The target was an ABC transporter ATPase from Flavobacteriales.

Target sequence: MLVDFKSLNKNSRVWVFQSVTLIDDYIVETIKEKLTLFLSEWKSHQNNVKSSFEIISNTFIIIAVDENNLVSGCSIDSLVNFVKELENTHDLQLLDKFHVKFIKNGEIHTLHLNDFKILCKKLKSDEKLVVYNNLINNINELENNWKVDIRNSWHNRFLI

Starting minibinder: GAQELINGILDFLKDDIREGKAELELPFIRAGIHIAYEDKKLKVVLTFDADGEIQVYEVNVKGSAEEVLKKLREILNKYADKLNKYAH

Predicted complex (target, then binder):
Amino acid sequence: MLVDFKSLNKNSRVWVFQSVTLIDDYIVETIKEKLTLFLSEWKSHQNNVKSSFEIISNTFIIIAVDENNLVSGCSIDSLVNFVKELENTHDLQLLDKFHVKFIKNGEIHTLHLNDFKILCKKLKSDEKLVVYNNLINNINELENNWKVDIRNSWHNRFLI
Amino acid sequence: GAQELINGILDFLKDDIREGKAELELPFIRAGIHIAYEDKKLKVVLTFDADGEIQVYEVNVKGSAEEVLKKLREILNKYADKLNKYAH
């Protein structure tokens, strides 16, 4: 059951799917229509699950579900298959694991892990680097721990 | 898919392995991969949260860096189906 994103409990489970490239505005609108249909029919244990989405900066697809303890493996498999279909249909990389999104001069930047590692080696010990930590679990973490200094993200392992 | 993930891991680690020391940790929503190589020892830890499964490989590889990369690919390929399912 699709609901307004702001109406969801802050403990709602969150997934962030980042696109390697910017998603064209027309494609963003098409993805919103497909998400609306998919989430309207999403069920866990044969119950309708309250869900919502956001697409941010033509880059991040954020999906939230208000049923932390009842989200089944089958429901997650359906979500991943839906995202794979978006990738194939729109020639996107939404499940990529080897690119980092970070903020520099107020803009979103993307680097492959190999190049990101080089950037981190040049980082001064007190120099901040804001990264997108997509491994947040709920809306509260999305609000408070998504865009964070690298030292508060799993990306800190690339600091020597 | 899993092959793209495996190839990306190997590409990221290849130069560090040739230099004798490498590490990569990739956390996913329902899985984790941790790879470390030092002193001719390759360690691979695979975690699959939905199954409560942890797989640990620790292997002495005395050959070239290419033999290390080949062994690493062999280990990861054993779990290609689970990586396709859980590494997201």
């Amino acid at each position: 059951m699709l609901v307004d994103f702001k109406s969801l409990n802050k403990n709602s489970r969150v997934w962030v799917f980042q696109s390697v490239t910017l998603i064209d505005d027309y494609i963003v609108e098409t993805i919103k229509e497909k998400l609306t249909l998919f989430l309207s029919e999403w069920k866990s244990h044969q119950n309708n699950v309250k869900s919502s989405f956001e697409i941010i900066s033509n880059t991040f697809i954020i999906i939230a579900v208000d049923e932390n303890n009842l989200v089944s493996g089958c429901s997650i498999d359906s979500l991943v298959n839906f995202v794979k279909e978006l990738e194939n249909t729109h020639d996107l990389q939404l499940l990529d694991k080897f690119h980092v999104k970070f903020i520099k001069n107020g803009e979103i930047h993307t680097l492959h892990l190999n190049d990101f590692k080089i950037l981190c080696k040049k980082l001064k010990s007190d120099e901040k680097l804001v990264v997108y930590n997509n491994l947040i679990n709920n809306i509260n973490e999305l609000e408070n721990n998504w865009k964070v200094d690298i030292r508060n993200s799993w990306h800190n392992r690339f600091l020597i | 898919g899993a092959q793209e993930l495996i190839n990306g891991i190997l590409d990221f680690l290849k130069d560090d392995i040739r230099e004798g020391k490498a590490e990569l940790e990739l956390p996913f929503i329902r899985a984790g991969i941790h790879i470390a190589y030092e002193d001719k020892k390759l360690k691979v830890v695979l975690t699959f949260d939905a199954d409560g499964e942890i797989q640990v490989y620790e292997v002495n590889v005395k050959g070239s860096a290419e033999e290390v990369l080949k062994k690493l690919r062999e280990i990861l390929n054993k779990y290609a189906d689970k990586l396709n399912k859980y590494a997201h």

All structures and binding effects described here were inferred by computation, not observed in experiments.

In the first trial, F12I was predicted to be neutral for binding. Phe12, in the binder's first helix, lay against target Leu113, Asn114 and Lys117. Isoleucine instead met target Phe98, His112 and Leu113, with a backbone hydrogen bond to Lys117. One set of contacts apparently compensated for the other, and the starting design remained the incumbent.

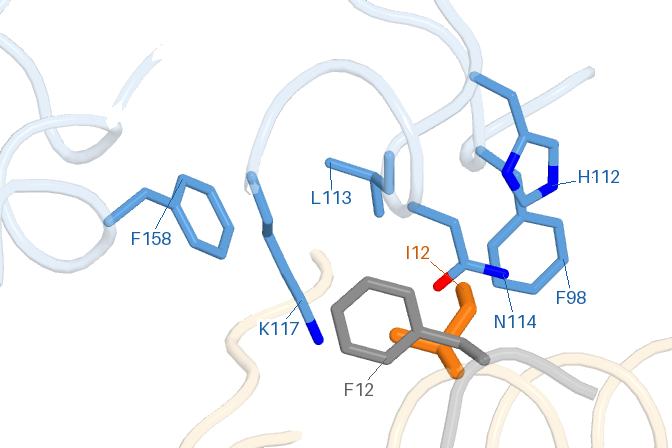
F12I near target Phe98, His112, Leu113, Asn114 and Lys117, with the old side chain gray, the new one orange and target residues blue. Here and below, any dashes link polar atoms that lie close in one sampled model; the description keeps to bonds found in a majority of the models.

Trial 2, L5M+L26E, merited a look because it impaired predicted binding. Binder Leu5, in the first helix, and Leu26, in the first strand, had both rested on target Phe98, and the variant could not be placed reliably. A carboxylate beside that aromatic ring was a plausible cause, although neither mutation was tried alone.

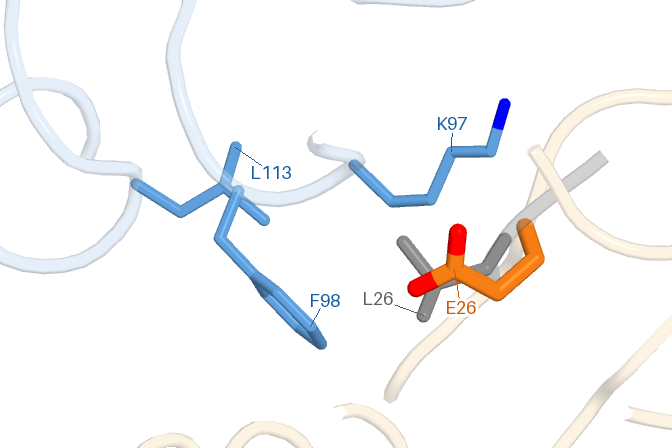
L26E laid onto the earlier design's pose, beside target Lys97, Phe98 and Leu113.

In modelled binding, the R30K variant of trial 3 was essentially unchanged. Arg30, in a binder loop, touched target Ile76 and formed a salt bridge with Asp77. Lysine kept the Ile76 contact, lost the bridge and approached the like charge of target Arg13. These contacts did not explain the tie, which left the incumbent in place.

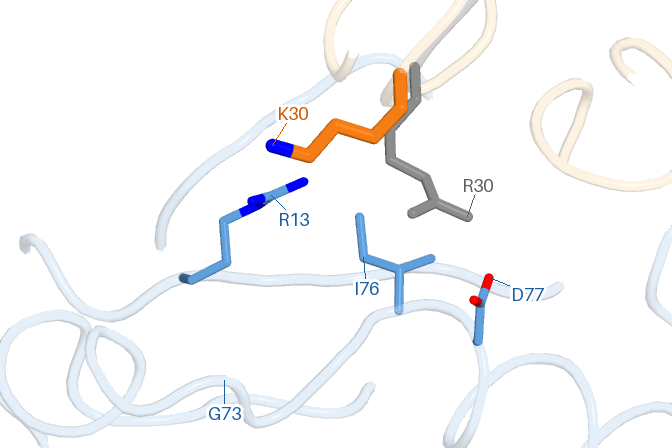
R30K with target Arg13, Gly73, Ile76 and Asp77.

Our calculations for trial 4 indicated that L24V disfavored complex formation. Leu24, in the binder's first strand, only grazed target Leu113, yet valine left no dependable bound arrangement. So faint a contact hardly explained the loss; the shorter, branched side chain may have disturbed the binder's own packing.

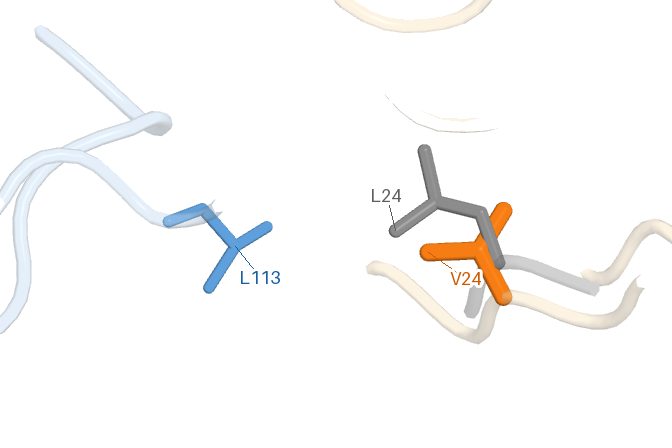
L24V beside target Leu113.

With E25K+I29P, in trial 5, the binder was predicted to hold the target far more tightly. In its first strand, Glu25 had formed a salt bridge with target Arg157, whereas Lys25 lay against target Leu135 and Trp154, surfaces suited to its long hydrocarbon stem. In the following loop, Ile29 had touched only target Trp15. Pro29 nestled against target Trp15, Phe17 and Val80 and made a backbone hydrogen bond to Arg13.

Elsewhere, binder Glu23 reached target Arg157, binder Pro27 gained a backbone hydrogen bond to target Lys97, and binder Arg30 bonded to the backbone of target Gly73. Binder Ile9, Pro27 and His88 lost contact with target Phe98, Trp154 and Val80, respectively. Proline may have stiffened the loop in a complementary shape, but the credit could not be divided between the mutations. Both passed into the new incumbent.

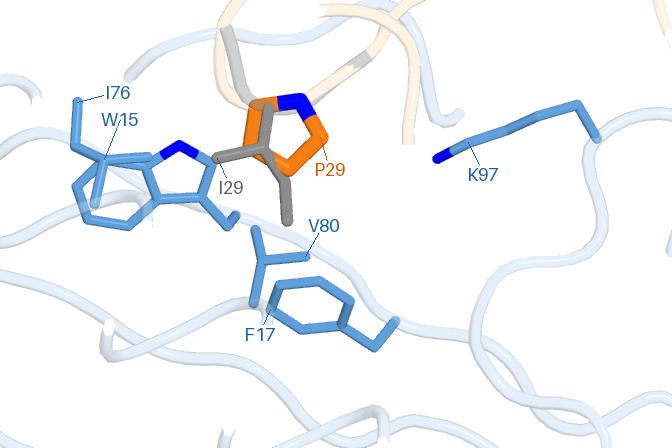
I29P among target Trp15, Phe17 and Val80, with the old binder laid onto the new pose.

If tested, E23D+L24P of trial 6 was expected to come out far behind the incumbent. Shortening binder Glu23 removed its contact with target Arg157, while Pro24 merely brushed that residue. The binder shifted, gaining some contacts but losing others, including that of its Lys25 with target Leu135. Proline lacks an amide hydrogen for strand pairing and may have distorted the first strand.

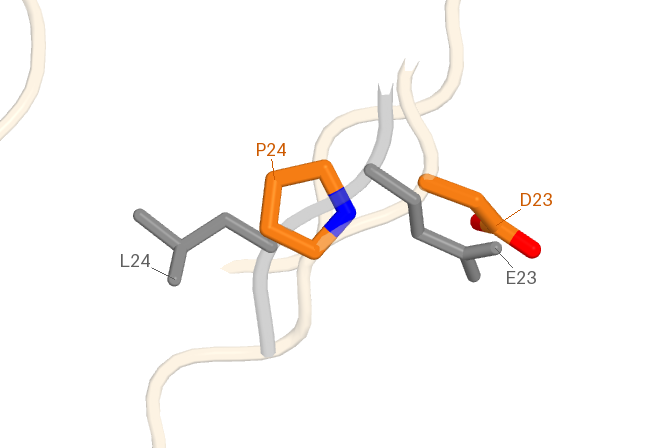
E23D+L24P, with the old binder laid onto the new pose and no target residue near enough to draw.

In trial 7, E23Y+L26M was computed to be strongly unfavorable for binding. Binder Glu23 had leaned on target Arg157, and binder Leu26 on target Lys97 and Phe98; afterward, no convincing complex emerged. Removing a negative charge near arginine, or replacing leucine with a more flexible chain, could each have contributed.

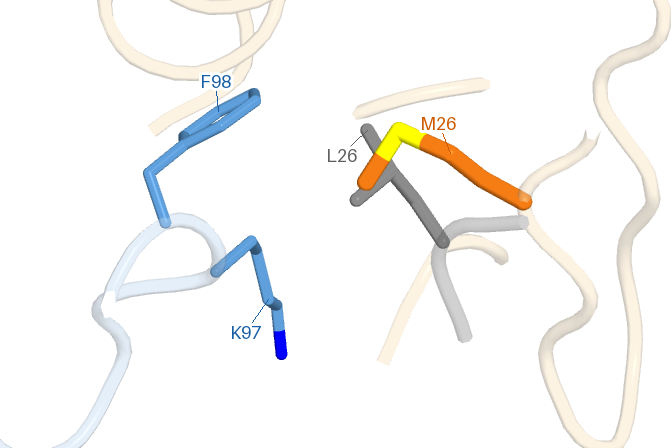
L26M beside target Lys97 and Phe98.

Trial 8, K25Y+L26D, deserved attention because it severely impaired modelled binding. Binder Lys25 had covered target Leu135 and Trp154, with binder Leu26 against target Lys97 and Phe98. The variant's placement was uncertain. As in trial 2, an acid at position 26 probably suited Phe98 poorly, though the bulky tyrosine may have shared the blame.

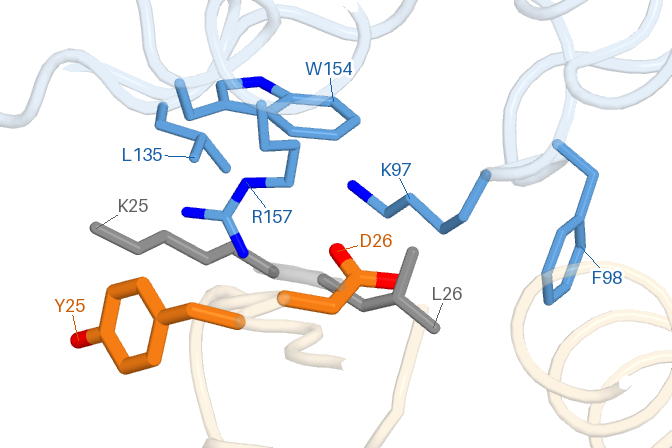
K25Y+L26D with target Lys97, Phe98, Leu135, Trp154 and Arg157.

As for predicted binding, the F28W variant of trial 9 was greatly impaired. At this position in the binder's first strand, both rings rested against target Lys97, so the contacts offered no explanation. The larger indole may have been difficult to accommodate.

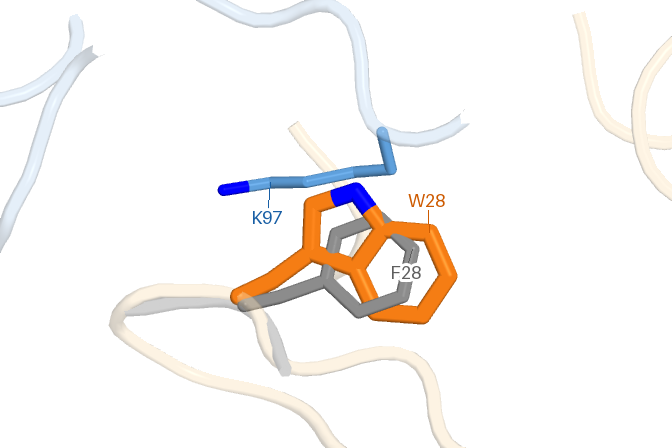
F28W beside target Lys97.

Calculations in trial 10 indicated that K25I strongly disfavored complex formation. Isoleucine still touched target Leu135 and Trp154, and binder Ile9 and His88 regained their earlier contacts. However, binder Arg30 lost its hydrogen bond to target Gly73, and binder Asp49 its salt bridge with target Arg13. Nonpolar contact alone seemed insufficient at position 25, where length, flexibility or charge may have helped seat the binder.

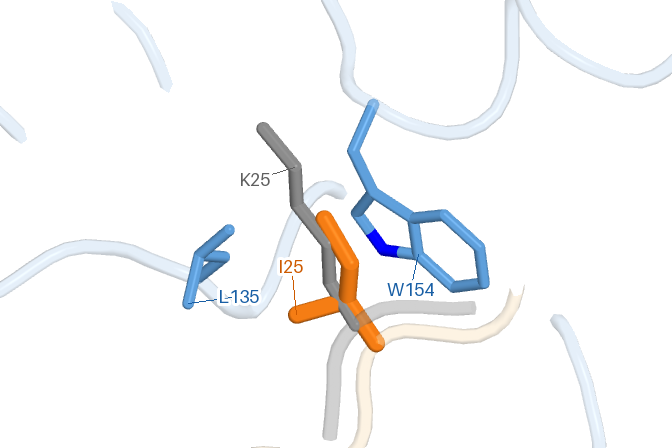
K25I with target Leu135 and Trp154.

With L26V+F28V, in trial 11, the binder was predicted to hold the target far more loosely. Its Leu26 and Phe28 had together covered target Lys97 and Phe98, and the variant found no well-defined position. Two short valines probably could not fill the same space, although their separate effects were unresolved.

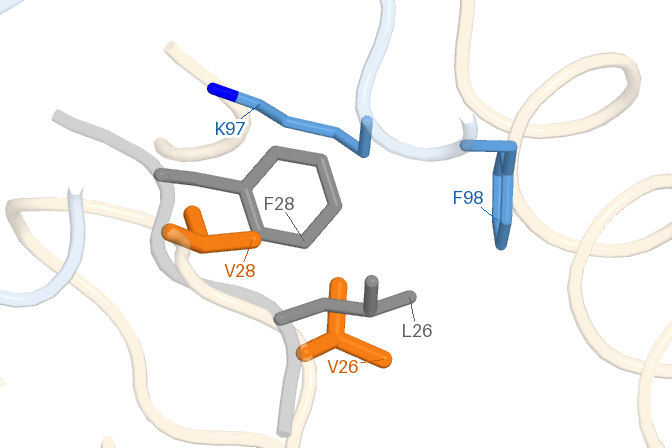
L26V+F28V beside target Lys97 and Phe98.

Put to a test, G8Q+K21R of trial 12 was expected to finish ahead of the incumbent. Gly8, in the binder's first helix, had scarcely reached target Phe98, and glutamine supplied a side chain to lie against the ring. In a binder loop, Lys21 had skimmed target Arg157, whereas Arg21 sat close to it despite their like charges. Added packing may have outweighed repulsion, and arginine groups can also stack, but neither mutation was isolated. Both were carried forward.

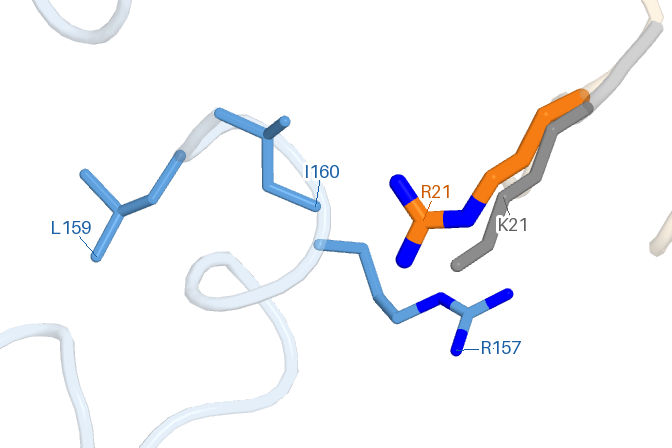
K21R near target Arg157, Leu159 and Ile160.

In trial 13, R30Q+E38R was modelled as highly unfavorable for binding. Binder Gln30 still touched target Ile76, but reduced the Asp77 salt bridge to a hydrogen bond and lost the bond to Gly73. In the binder's second strand, Glu38 had paired with target Arg157, while Arg38 found no lasting partner. Since R30K had lost the Asp77 bridge without evident cost, the charge reversal at 38 or the loss of positive charge at 30 seemed the likelier cause.

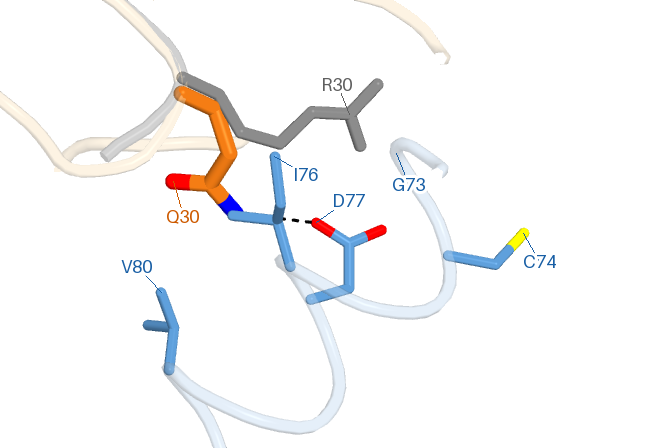
R30Q with target Gly73, Ile76 and Asp77.

Trial 14, D16E+K25I, was instructive because it sharply reduced predicted binding. In the binder's first helix, Glu16 preserved the salt bridge that aspartate had made with target Lys117. Binder Ile25 kept contact with target Leu135 and Trp154, but the bridge from binder Asp49 to target Arg13 vanished again. Its showing in trial 10 made K25I the probable cause.

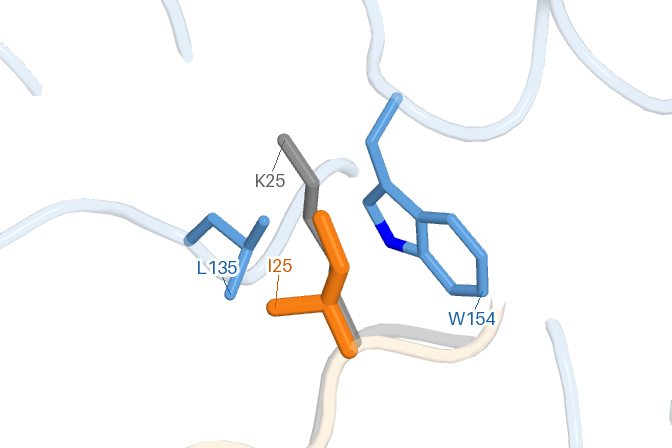
K25I beside target Leu135 and Trp154.

In computed binding, the L5S+F28Y variant of trial 15 was impaired. The small, polar Ser5 gave up the binder leucine's contact with target Phe98, while binder Tyr28 stayed against target Lys97, as phenylalanine had. Lost nonpolar contact was a reasonable explanation, but a penalty from the added tyrosine hydroxyl could not be excluded.

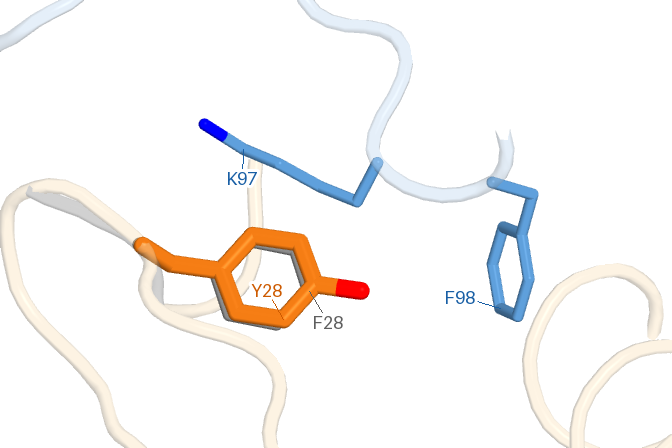
F28Y with target Lys97 and Phe98.

For trial 16, our calculations indicated that K25R favored complex formation. Arginine retained the contacts with target Leu135 and Trp154, and binder Glu23 now also rested on that tryptophan. The mutation preserved a long, positive side chain and added a flat guanidinium group, which may have suited the indole ring better. This variant became the incumbent.

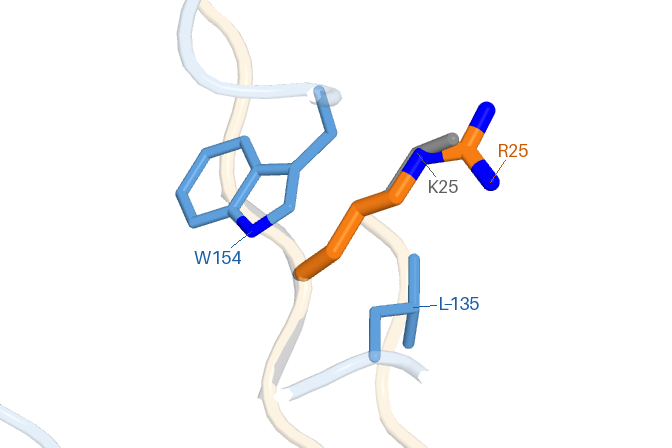
K25R with target Leu135 and Trp154.

The best design overall carried G8Q+K21R+E25R+I29P relative to the start. It was predicted to bind far better than the starting design, through a confidently modelled interface.

Final sequence: GAQELINQILDFLKDDIREGRAELRLPFPRAGIHIAYEDKKLKVVLTFDADGEIQVYEVNVKGSAEEVLKKLREILNKYADKLNKYAH

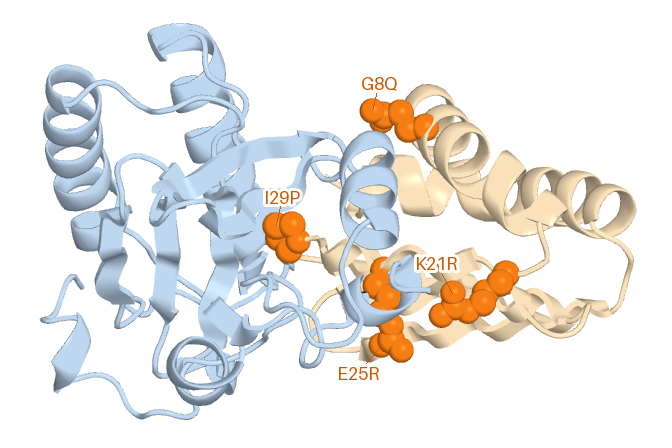
The final complex, with the target pale blue, the binder pale orange and side chains that differ from the start as orange spheres.

The predictions favored a binder that engaged this target through its first strand and the following loop. Position 25 did best with a long, positive side chain, preferably arginine, against target Leu135 and Trp154. Leucine at 26 and phenylalanine at 28 covered target Lys97 and Phe98, and every variant altering either fell behind. Proline at 29, introduced together with Lys25, fitted the nonpolar patch of target Trp15, Phe17 and Val80. Position 30 accepted arginine or lysine beside target Ile76.

Around this core, the favored design placed Leu5 and Gln8 against target Phe98 and a hydrophobic residue at 12 against target Leu113, where phenylalanine and isoleucine fared alike. Its acids met the target's positive charges: Asp16 with Lys117, Asp49 with Arg13, and Glu23 and Glu38 with Arg157, whose backbone also bonded to binder Arg21.

The predictions argued directly against valine at 24, isoleucine at 25 and tryptophan at 28. With less certainty, because the mutations came in pairs, they discouraged acids at 26, proline at 24, smaller side chains at 5, 26 and 28, and removal of the charges at 23, 30 and 38.